Substitutions in a minibinder directed at a Patescibacteria DNA polymerase

The target was a DNA-directed DNA polymerase from the Patescibacteria group, and the sequence used may represent a single domain of it. The binding site was a mostly helical surface with an adjoining loop.

Target sequence: MIYLFHGDALKSSRNNLFELKKKHIDIREINGDKLLPKDLESTLGTESLFGNETILIENLFSRLRSKDKDACIELLKNYKGTRDILIWEKKALTKLTTNKLPKDWVVKESKPPALLFNFLDAISPGNLKIALNILANLRSTVDDGLIFIMLSRHISTLIQVKTATSLKLPPWQIGKLKSQASGWESGQLLHFYDSLYEIDKKIKTGNTKLDLGSQLDILLLQVLG

Starting binder sequence: MMSLEEQLDELEESIIFHFDTVVNLIEGGAPEEVVRRFYDHLIGYIEDYIEIYKELKEEEEKQ

The two are predicted to dock like this:
């Protein structure tokens, strides 16, 4: 059986993979980023000699487009063996990509919950109480890492809507985003973005002892209060 | 907490996102001040990436 775990909710997709890995003793982990078709073909053929070894391939679909990538994917689509193959991707795959996969694959997408988008929509000056109530509920199922990344991207989008004369956004989103952005002054949004940037750099470089959630709480109090 | 490889992966995501944002702002006709602020942040992520990459290569040479 071939299992494909993907999606932008990385904590959820890793948990799904981890729960399945617990059911297997022998797992050969393969980095899909530079995997060659000959090496994959050899690995798939060798299984017939040794039985139940499970293969985990990471980031094969997420790698840069190439003939080697396409050949590896076709080898997996044509796989006729009996052992399980696990595929994990660090990003959500497009519907165009997943619709081309054999229907006997078990494909599980880990999506951000709708409540996360409600939180982002609540980010306006003076809306602290509502935003914090949504955040408290959201934290029961979503890690602060995903919340922070999505917030940072949303603030960047509000700045783009506020300051650019043309946008590469779906038309149905632009009106809603312009309405939300109109509640902010440009200087407020830029300051919010600068603060998110500083937190992000410190977290990603290990230059802070405060956890991400605490820094996020402090920032929201400062900007929405 | 994060390994050096994980730090590089995270910084790469930030670089790509900020590069796309800078391009969108330029193509969208945003004021130069706004474009420059995002550009400066992009450069900051790239500088961090280079630093962590050097640390990773130093660790690999000890092996």

On the target, one helical stretch of the site ran from Arg153 to Thr163 and led into the loop from Ala164 to Lys168. Another, from Leu190 to Thr205, presented tyrosines among acidic and basic side chains. The 63-residue binder met this surface with two helices and the turn between them.

All structures and binding outcomes described here were computed, and none rests on experimental measurement. Each candidate carried one binder substitution and was compared with the reference, meaning the best design up to that point, initially the starting binder.

(1) F17E left predicted affinity about the same. Phe17, in the binder's first helix, had packed against target Arg153 and Ser156, whereas Glu17 formed a salt bridge with Arg153. An arginine offers both a surface to pack against and a positive charge, so the new ion pair may have compensated for the lost ring. The starting binder remained the reference.

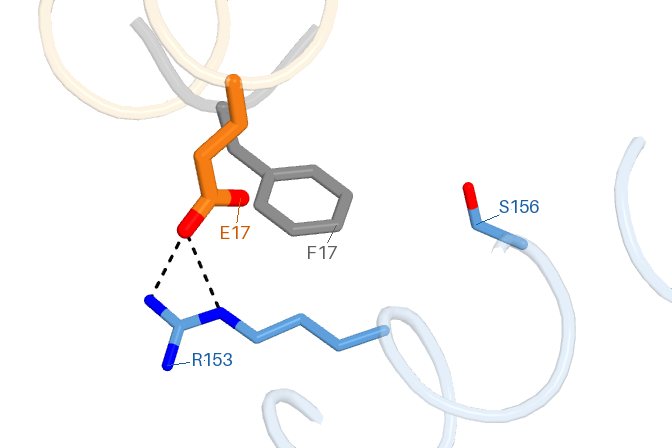
Close-up of F17E with target Arg153 and Ser156, showing the old side chain in gray, the new one in orange and the target's residues in blue. Dashes in these pictures mark polar contacts in a single prediction; the discussion ignores those that don't recur across predictions.

(2) With Q7T, the modelled interface was of much the same quality. Gln7, early in the first helix, had only grazed target Lys204 and Thr205, and the shorter threonine rested against Lys204. Binder Glu10 gained a salt bridge with that lysine, but Met2 lost its packing against it and Ser14 its hydrogen bond to it, while binder Asp48 ceased to pack on target Thr205. These gains and losses apparently cancelled, and Gln7 was retained.

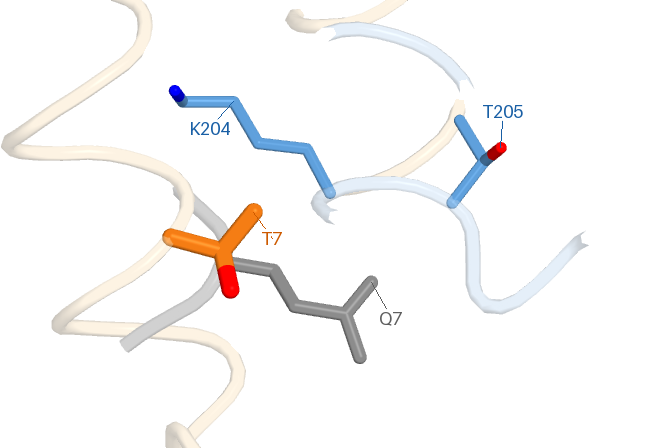
Close-up of Q7T with target Lys204 and Thr205.

(3) F38Q was predicted to impair binding severely. Phe38, in the second helix, had lain against target Ser156, Ile159 and Tyr193, reaching both helical stretches of the site. The candidate could not be placed on the target with confidence, so no contacts could be assigned to Gln38. A flexible, polar amide was probably a poor replacement for an aromatic ring on this largely hydrophobic patch, and the substitution was discarded.

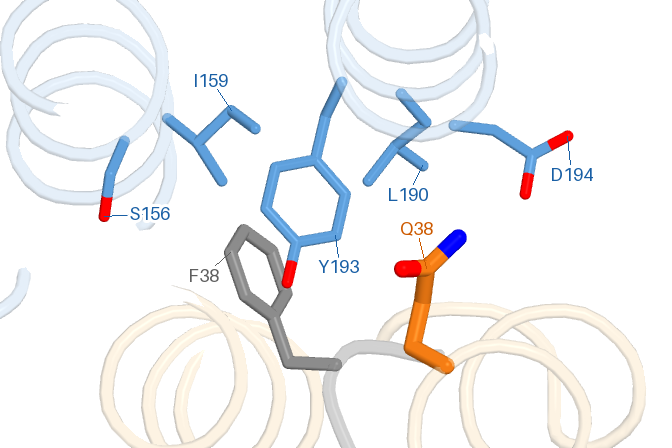
Close-up of F38Q with target Ser156, Ile159, Leu190, Tyr193 and Asp194.

(4) Predicted affinity increased with G44S. Gly44, in the second helix, had no side chain and made only marginal contact with target Tyr197 and Lys201. The serine hydroxyl hydrogen-bonded to both, and elsewhere binder Glu10 gained a backbone hydrogen bond with target Lys204. A small polar group appeared well suited to bridging this gap, and replacing glycine may also have steadied the helix. This candidate became the reference, and Ser44 was carried forward.

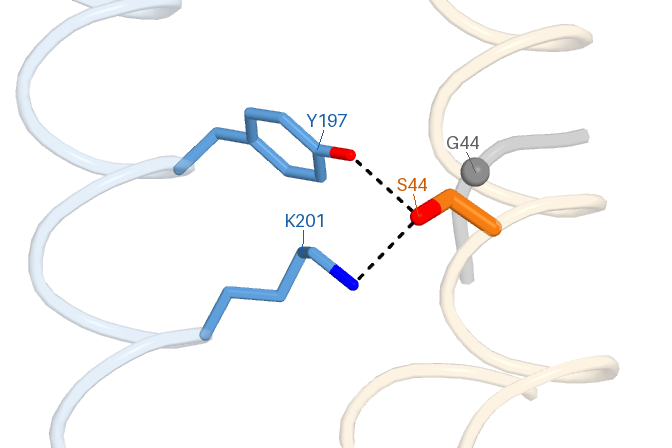
Close-up of G44S with target Tyr197 and Lys201.

(5) The modelled interface deteriorated sharply with G28K. At the end of the first helix, Gly28 had formed backbone-to-backbone hydrogen bonds with Thr165 and Ser166 of the target loop. Lys28 merely packed against Thr165. Binder Glu27 also lost its salt bridge with target Lys168, and binder His18 and Ala30 lost their packing on target Tyr193 and Ala164, respectively, although binder Asn24 gained a hydrogen bond to target Gln160. Glycine permits close approach and unusual backbone angles, either of which the pairing with the loop may have required. Gly28 was kept.

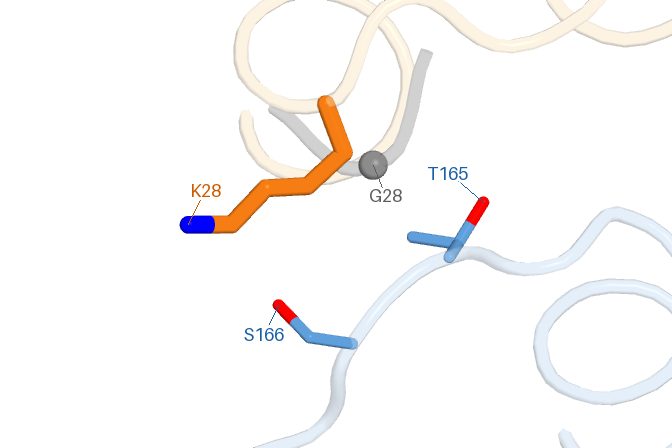
Close-up of G28K with target Thr165 and Ser166, with the old binder laid onto the new pose.

(6) R37H was expected neither to help nor to hurt appreciably. Arg37, in the second helix, had packed on target Leu190 and formed a salt bridge with Asp194. Histidine packed against both and hydrogen-bonded to Asp194, while binder Asn24 gained a hydrogen bond to target Gln160. The imidazole ring seemed able to stand in for arginine by engaging the same partners through different chemistry. The reference was unchanged.

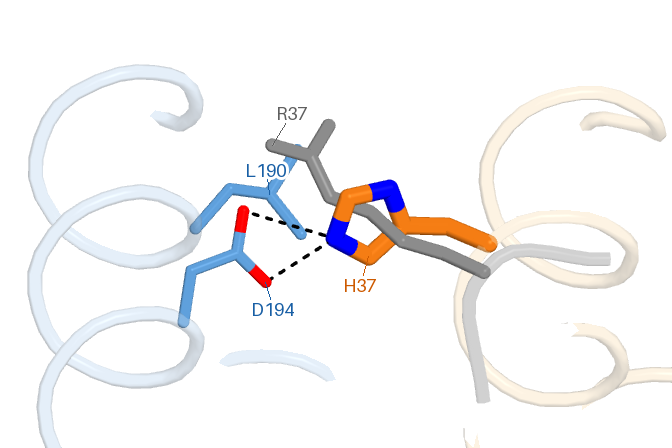
Close-up of R37H with target Leu190 and Asp194.

(7) Predicted affinity was similar after F17W. Tryptophan preserved the packing of Phe17 against target Arg153 and Ser156 and extended it to Ser152, but binder His41 lost its hydrogen bond to target Asp194. The larger ring thus brought no net advantage. Together with the glutamate result, this suggested that position 17 accepted quite different side chains that engaged Arg153. Phe17 stayed in place.

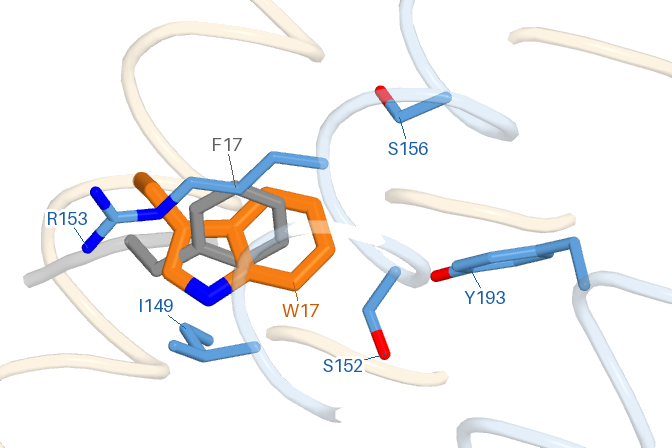
Close-up of F17W with target Ile149, Ser152, Arg153, Ser156 and Tyr193.

(8) For P31M, predicted affinity was lower. Pro31, in the turn between the binder helices, had packed on target Thr163. Methionine scarcely reached that residue despite its length, and neighbouring binder Ala30 lost its packing against target Ala164. Proline restricts the backbone, and its rigidity may have held the turn in a shape that fitted the target. The substitution was not adopted.

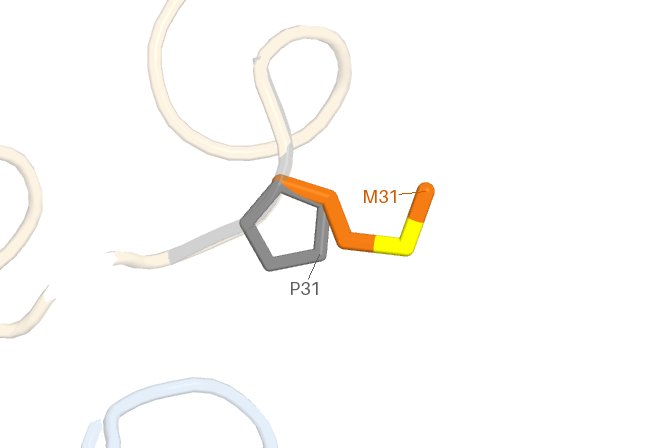
Close-up of P31M with the old binder laid onto the new pose, with no target residue near enough to be drawn.

(9) H41K was predicted to improve binding. His41, in the second helix, had packed against target Tyr193, Asp194 and Tyr197 and hydrogen-bonded to Asp194. Lysine maintained this packing and replaced the hydrogen bond with a salt bridge. In the first helix, binder Thr21 gained packing on target Gln160, and Asn24 gained a hydrogen bond to it. The benefit plausibly came from a hydrocarbon chain that could lie along the tyrosines while delivering a full positive charge to the aspartate. The candidate, carrying Lys41 and Ser44, became the reference.

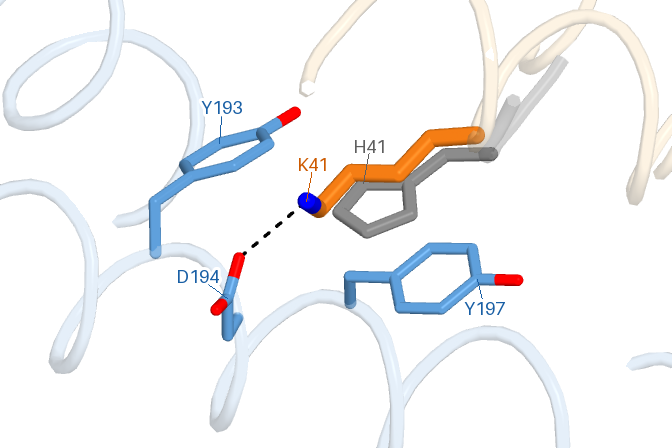
Close-up of H41K with target Tyr193, Asp194 and Tyr197.

(10) Predicted affinity decreased steeply with K41L. Leucine still packed against target Tyr193 and Tyr197, but both the packing and the salt bridge that Lys41 had made with Asp194 disappeared. Hydrophobic contact with the tyrosines appeared insufficient when the nearby carboxylate was left without a polar partner at this position. Lys41 was retained.

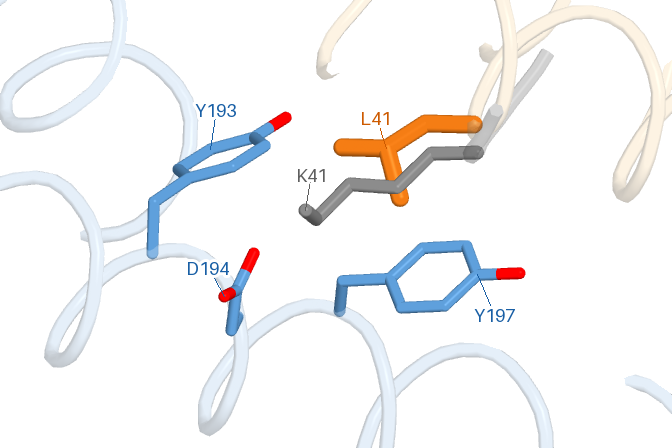
Close-up of K41L with target Tyr193, Asp194 and Tyr197.

(11) N24S made little difference to predicted binding. Asn24, in the first helix, had hydrogen-bonded to target Gln160, and serine did likewise, although binder Thr21 no longer packed against that glutamine. Either small polar side chain seemed adequate beside the Gln160 amide. The reference kept Asn24.

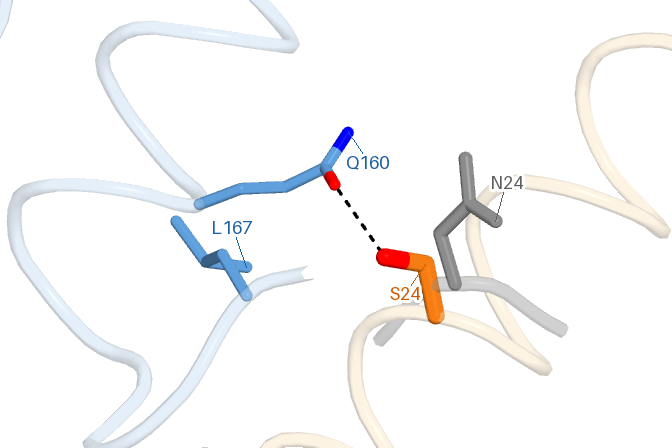
Close-up of N24S with target Gln160 and Leu167.

(12) R37K was expected to hurt binding. Lysine preserved the positive charge of Arg37 and its packing on target Leu190, but did not reproduce the salt bridge with Asp194. Since histidine had engaged that aspartate and been tolerated, actual contact with Asp194 seemed to matter more than charge alone. Lysine, shorter than arginine and lacking its broad, flat end group, may have been poorly shaped to make that contact from here. It was not carried forward.

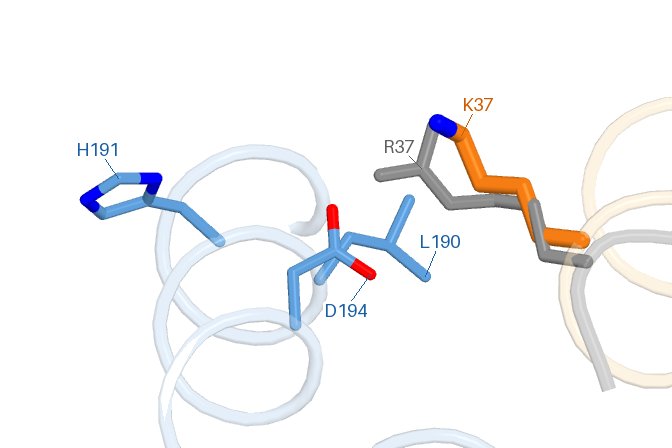
Close-up of R37K with target Leu190, His191 and Asp194.

(13) With R37W, predicted affinity held roughly level. Tryptophan gave up the salt bridge of Arg37 but packed broadly across target Ile159, Leu190, Tyr193 and Asp194, and binder Phe38 gained packing on target Ser156. Against this, binder Met2 and His18 lost their packing on target Lys204 and Tyr193, respectively, and binder Asn24 lost its hydrogen bond to target Gln160. The wider packing may have offset these losses, and, like arginine and histidine, tryptophan stayed in touch with Asp194. Arg37 remained in the reference.

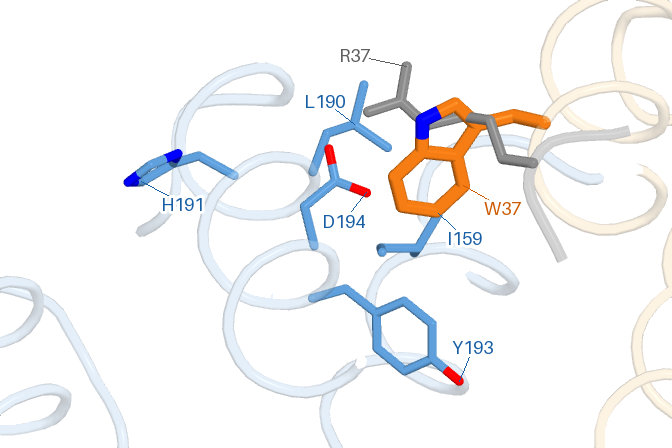
Close-up of R37W with target Ile159, Leu190, His191, Tyr193 and Asp194.

(14) The modelled interface deteriorated with E10I. Glu10, in the first helix, had packed against target Lys204, and isoleucine did the same, so the contacts did not explain the outcome. Removal of a negative charge near the lysine was one possible cause. Glu10 was kept.

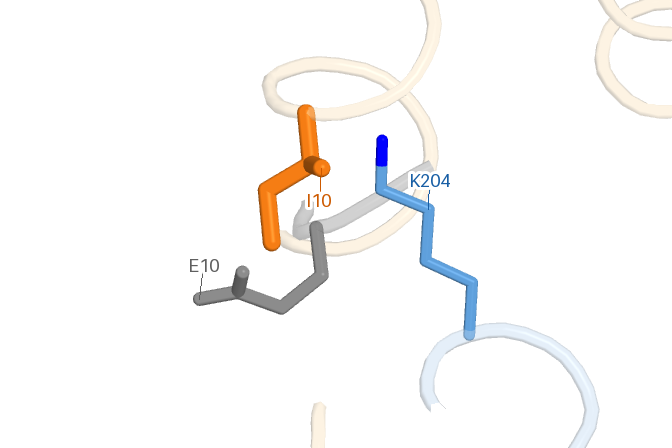
Close-up of E10I with target Lys204.

(15) K41I was predicted to impair binding. Like leucine, isoleucine packed on target Tyr193 and Tyr197 but lost the interactions of Lys41 with Asp194. Binder Asp48 gained packing against target Lys201, though whether this accounted for the smaller penalty than with leucine was unclear. The result again pointed to a need for a polar partner for Asp194 at position 41, and the reference stood.

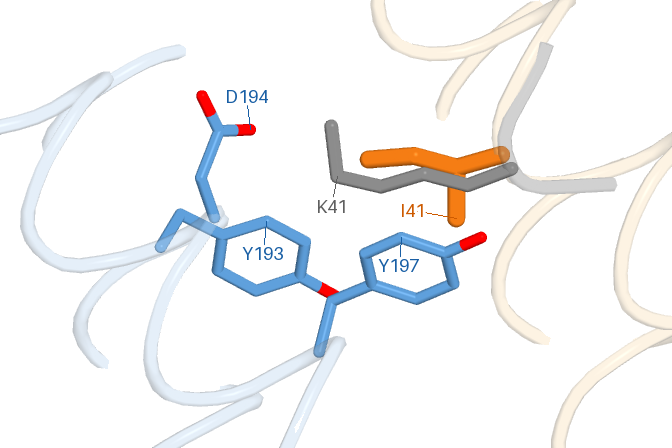
Close-up of K41I with target Tyr193, Asp194 and Tyr197.

(16) Predicted affinity was far lower for K41E. No reliable binding arrangement emerged, so the contacts of Glu41 could not be described. The substitution reversed the charge of a residue that had paired with target Asp194 while lying against Tyr193 and Tyr197, and repulsion between the carboxylates was a likely cause. The candidate was set aside.

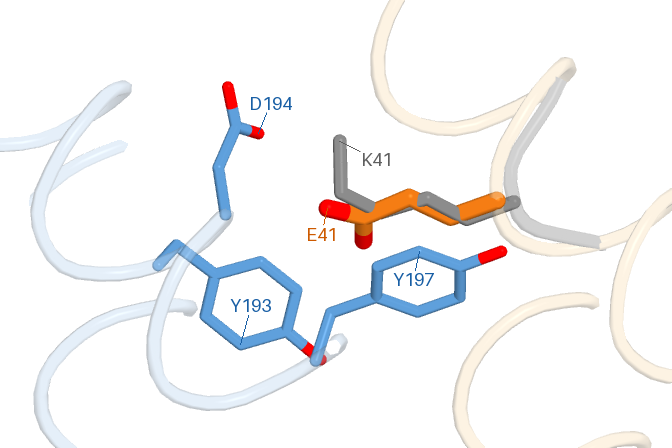
Close-up of K41E with target Tyr193, Asp194 and Tyr197, with the variant laid onto the earlier design's pose.

(17) V34A was expected to hurt binding considerably. Val34, near the start of the second helix, had packed on target Thr163, and alanine still did, so no lost partner accounted for the size of the effect. Removing valine's methyl groups may have loosened the fit against the target or between the binder's own helices. Val34 was retained.

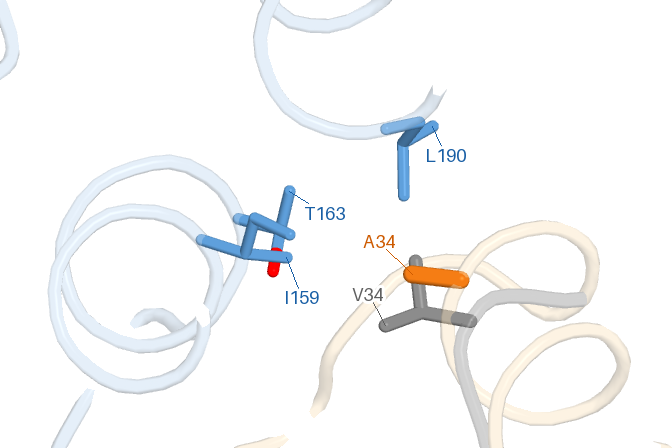
Close-up of V34A with target Ile159, Thr163 and Leu190.

The best design overall was candidate 9, which combined G44S and H41K. Its predicted affinity was much higher than that of the starting binder, and its interface was modelled with confidence.

Final binder sequence: MMSLEEQLDELEESIIFHFDTVVNLIEGGAPEEVVRRFYDKLISYIEDYIEIYKELKEEEEKQ

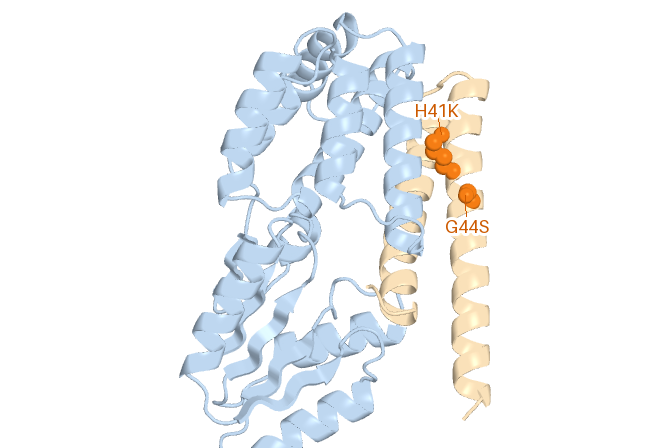
The whole final complex, with the target in pale blue, the binder in pale orange and the side chains that differ from the start as orange spheres.

Taken together, the predictions favored a binder whose second helix matched the mixed aromatic and charged surface of the target. They favored phenylalanine at binder position 38 against target Ile159 and Tyr193, lysine at 41 lying along Tyr193 and Tyr197 to reach Asp194, and a small hydroxyl at 44 for Tyr197 and Lys201. Position 37 accepted arginine, histidine or tryptophan, each of which contacted both Leu190 and Asp194. Near target Thr163 and the following loop, the predictions favored glycine at 28 for backbone pairing, proline at 31 and the bulk of valine at 34. Binder Ser14, His18, Tyr45 and Asp48 supplied further polar contacts with target Tyr193, Asp200, Lys201 and Lys204, but their importance was not tested.

The first helix allowed some latitude, with glutamine or threonine at 7, an aromatic or acidic partner for target Arg153 at 17, and a small hydrogen-bonding residue for target Gln160 at 24, although glutamate was preferred to isoleucine at 10. The changes to avoid, according to the predictions, were an aliphatic or acidic residue at 41, glutamine at 38, lysine at 37, a smaller side chain at 34, and long side chains in place of the glycine and proline around the turn.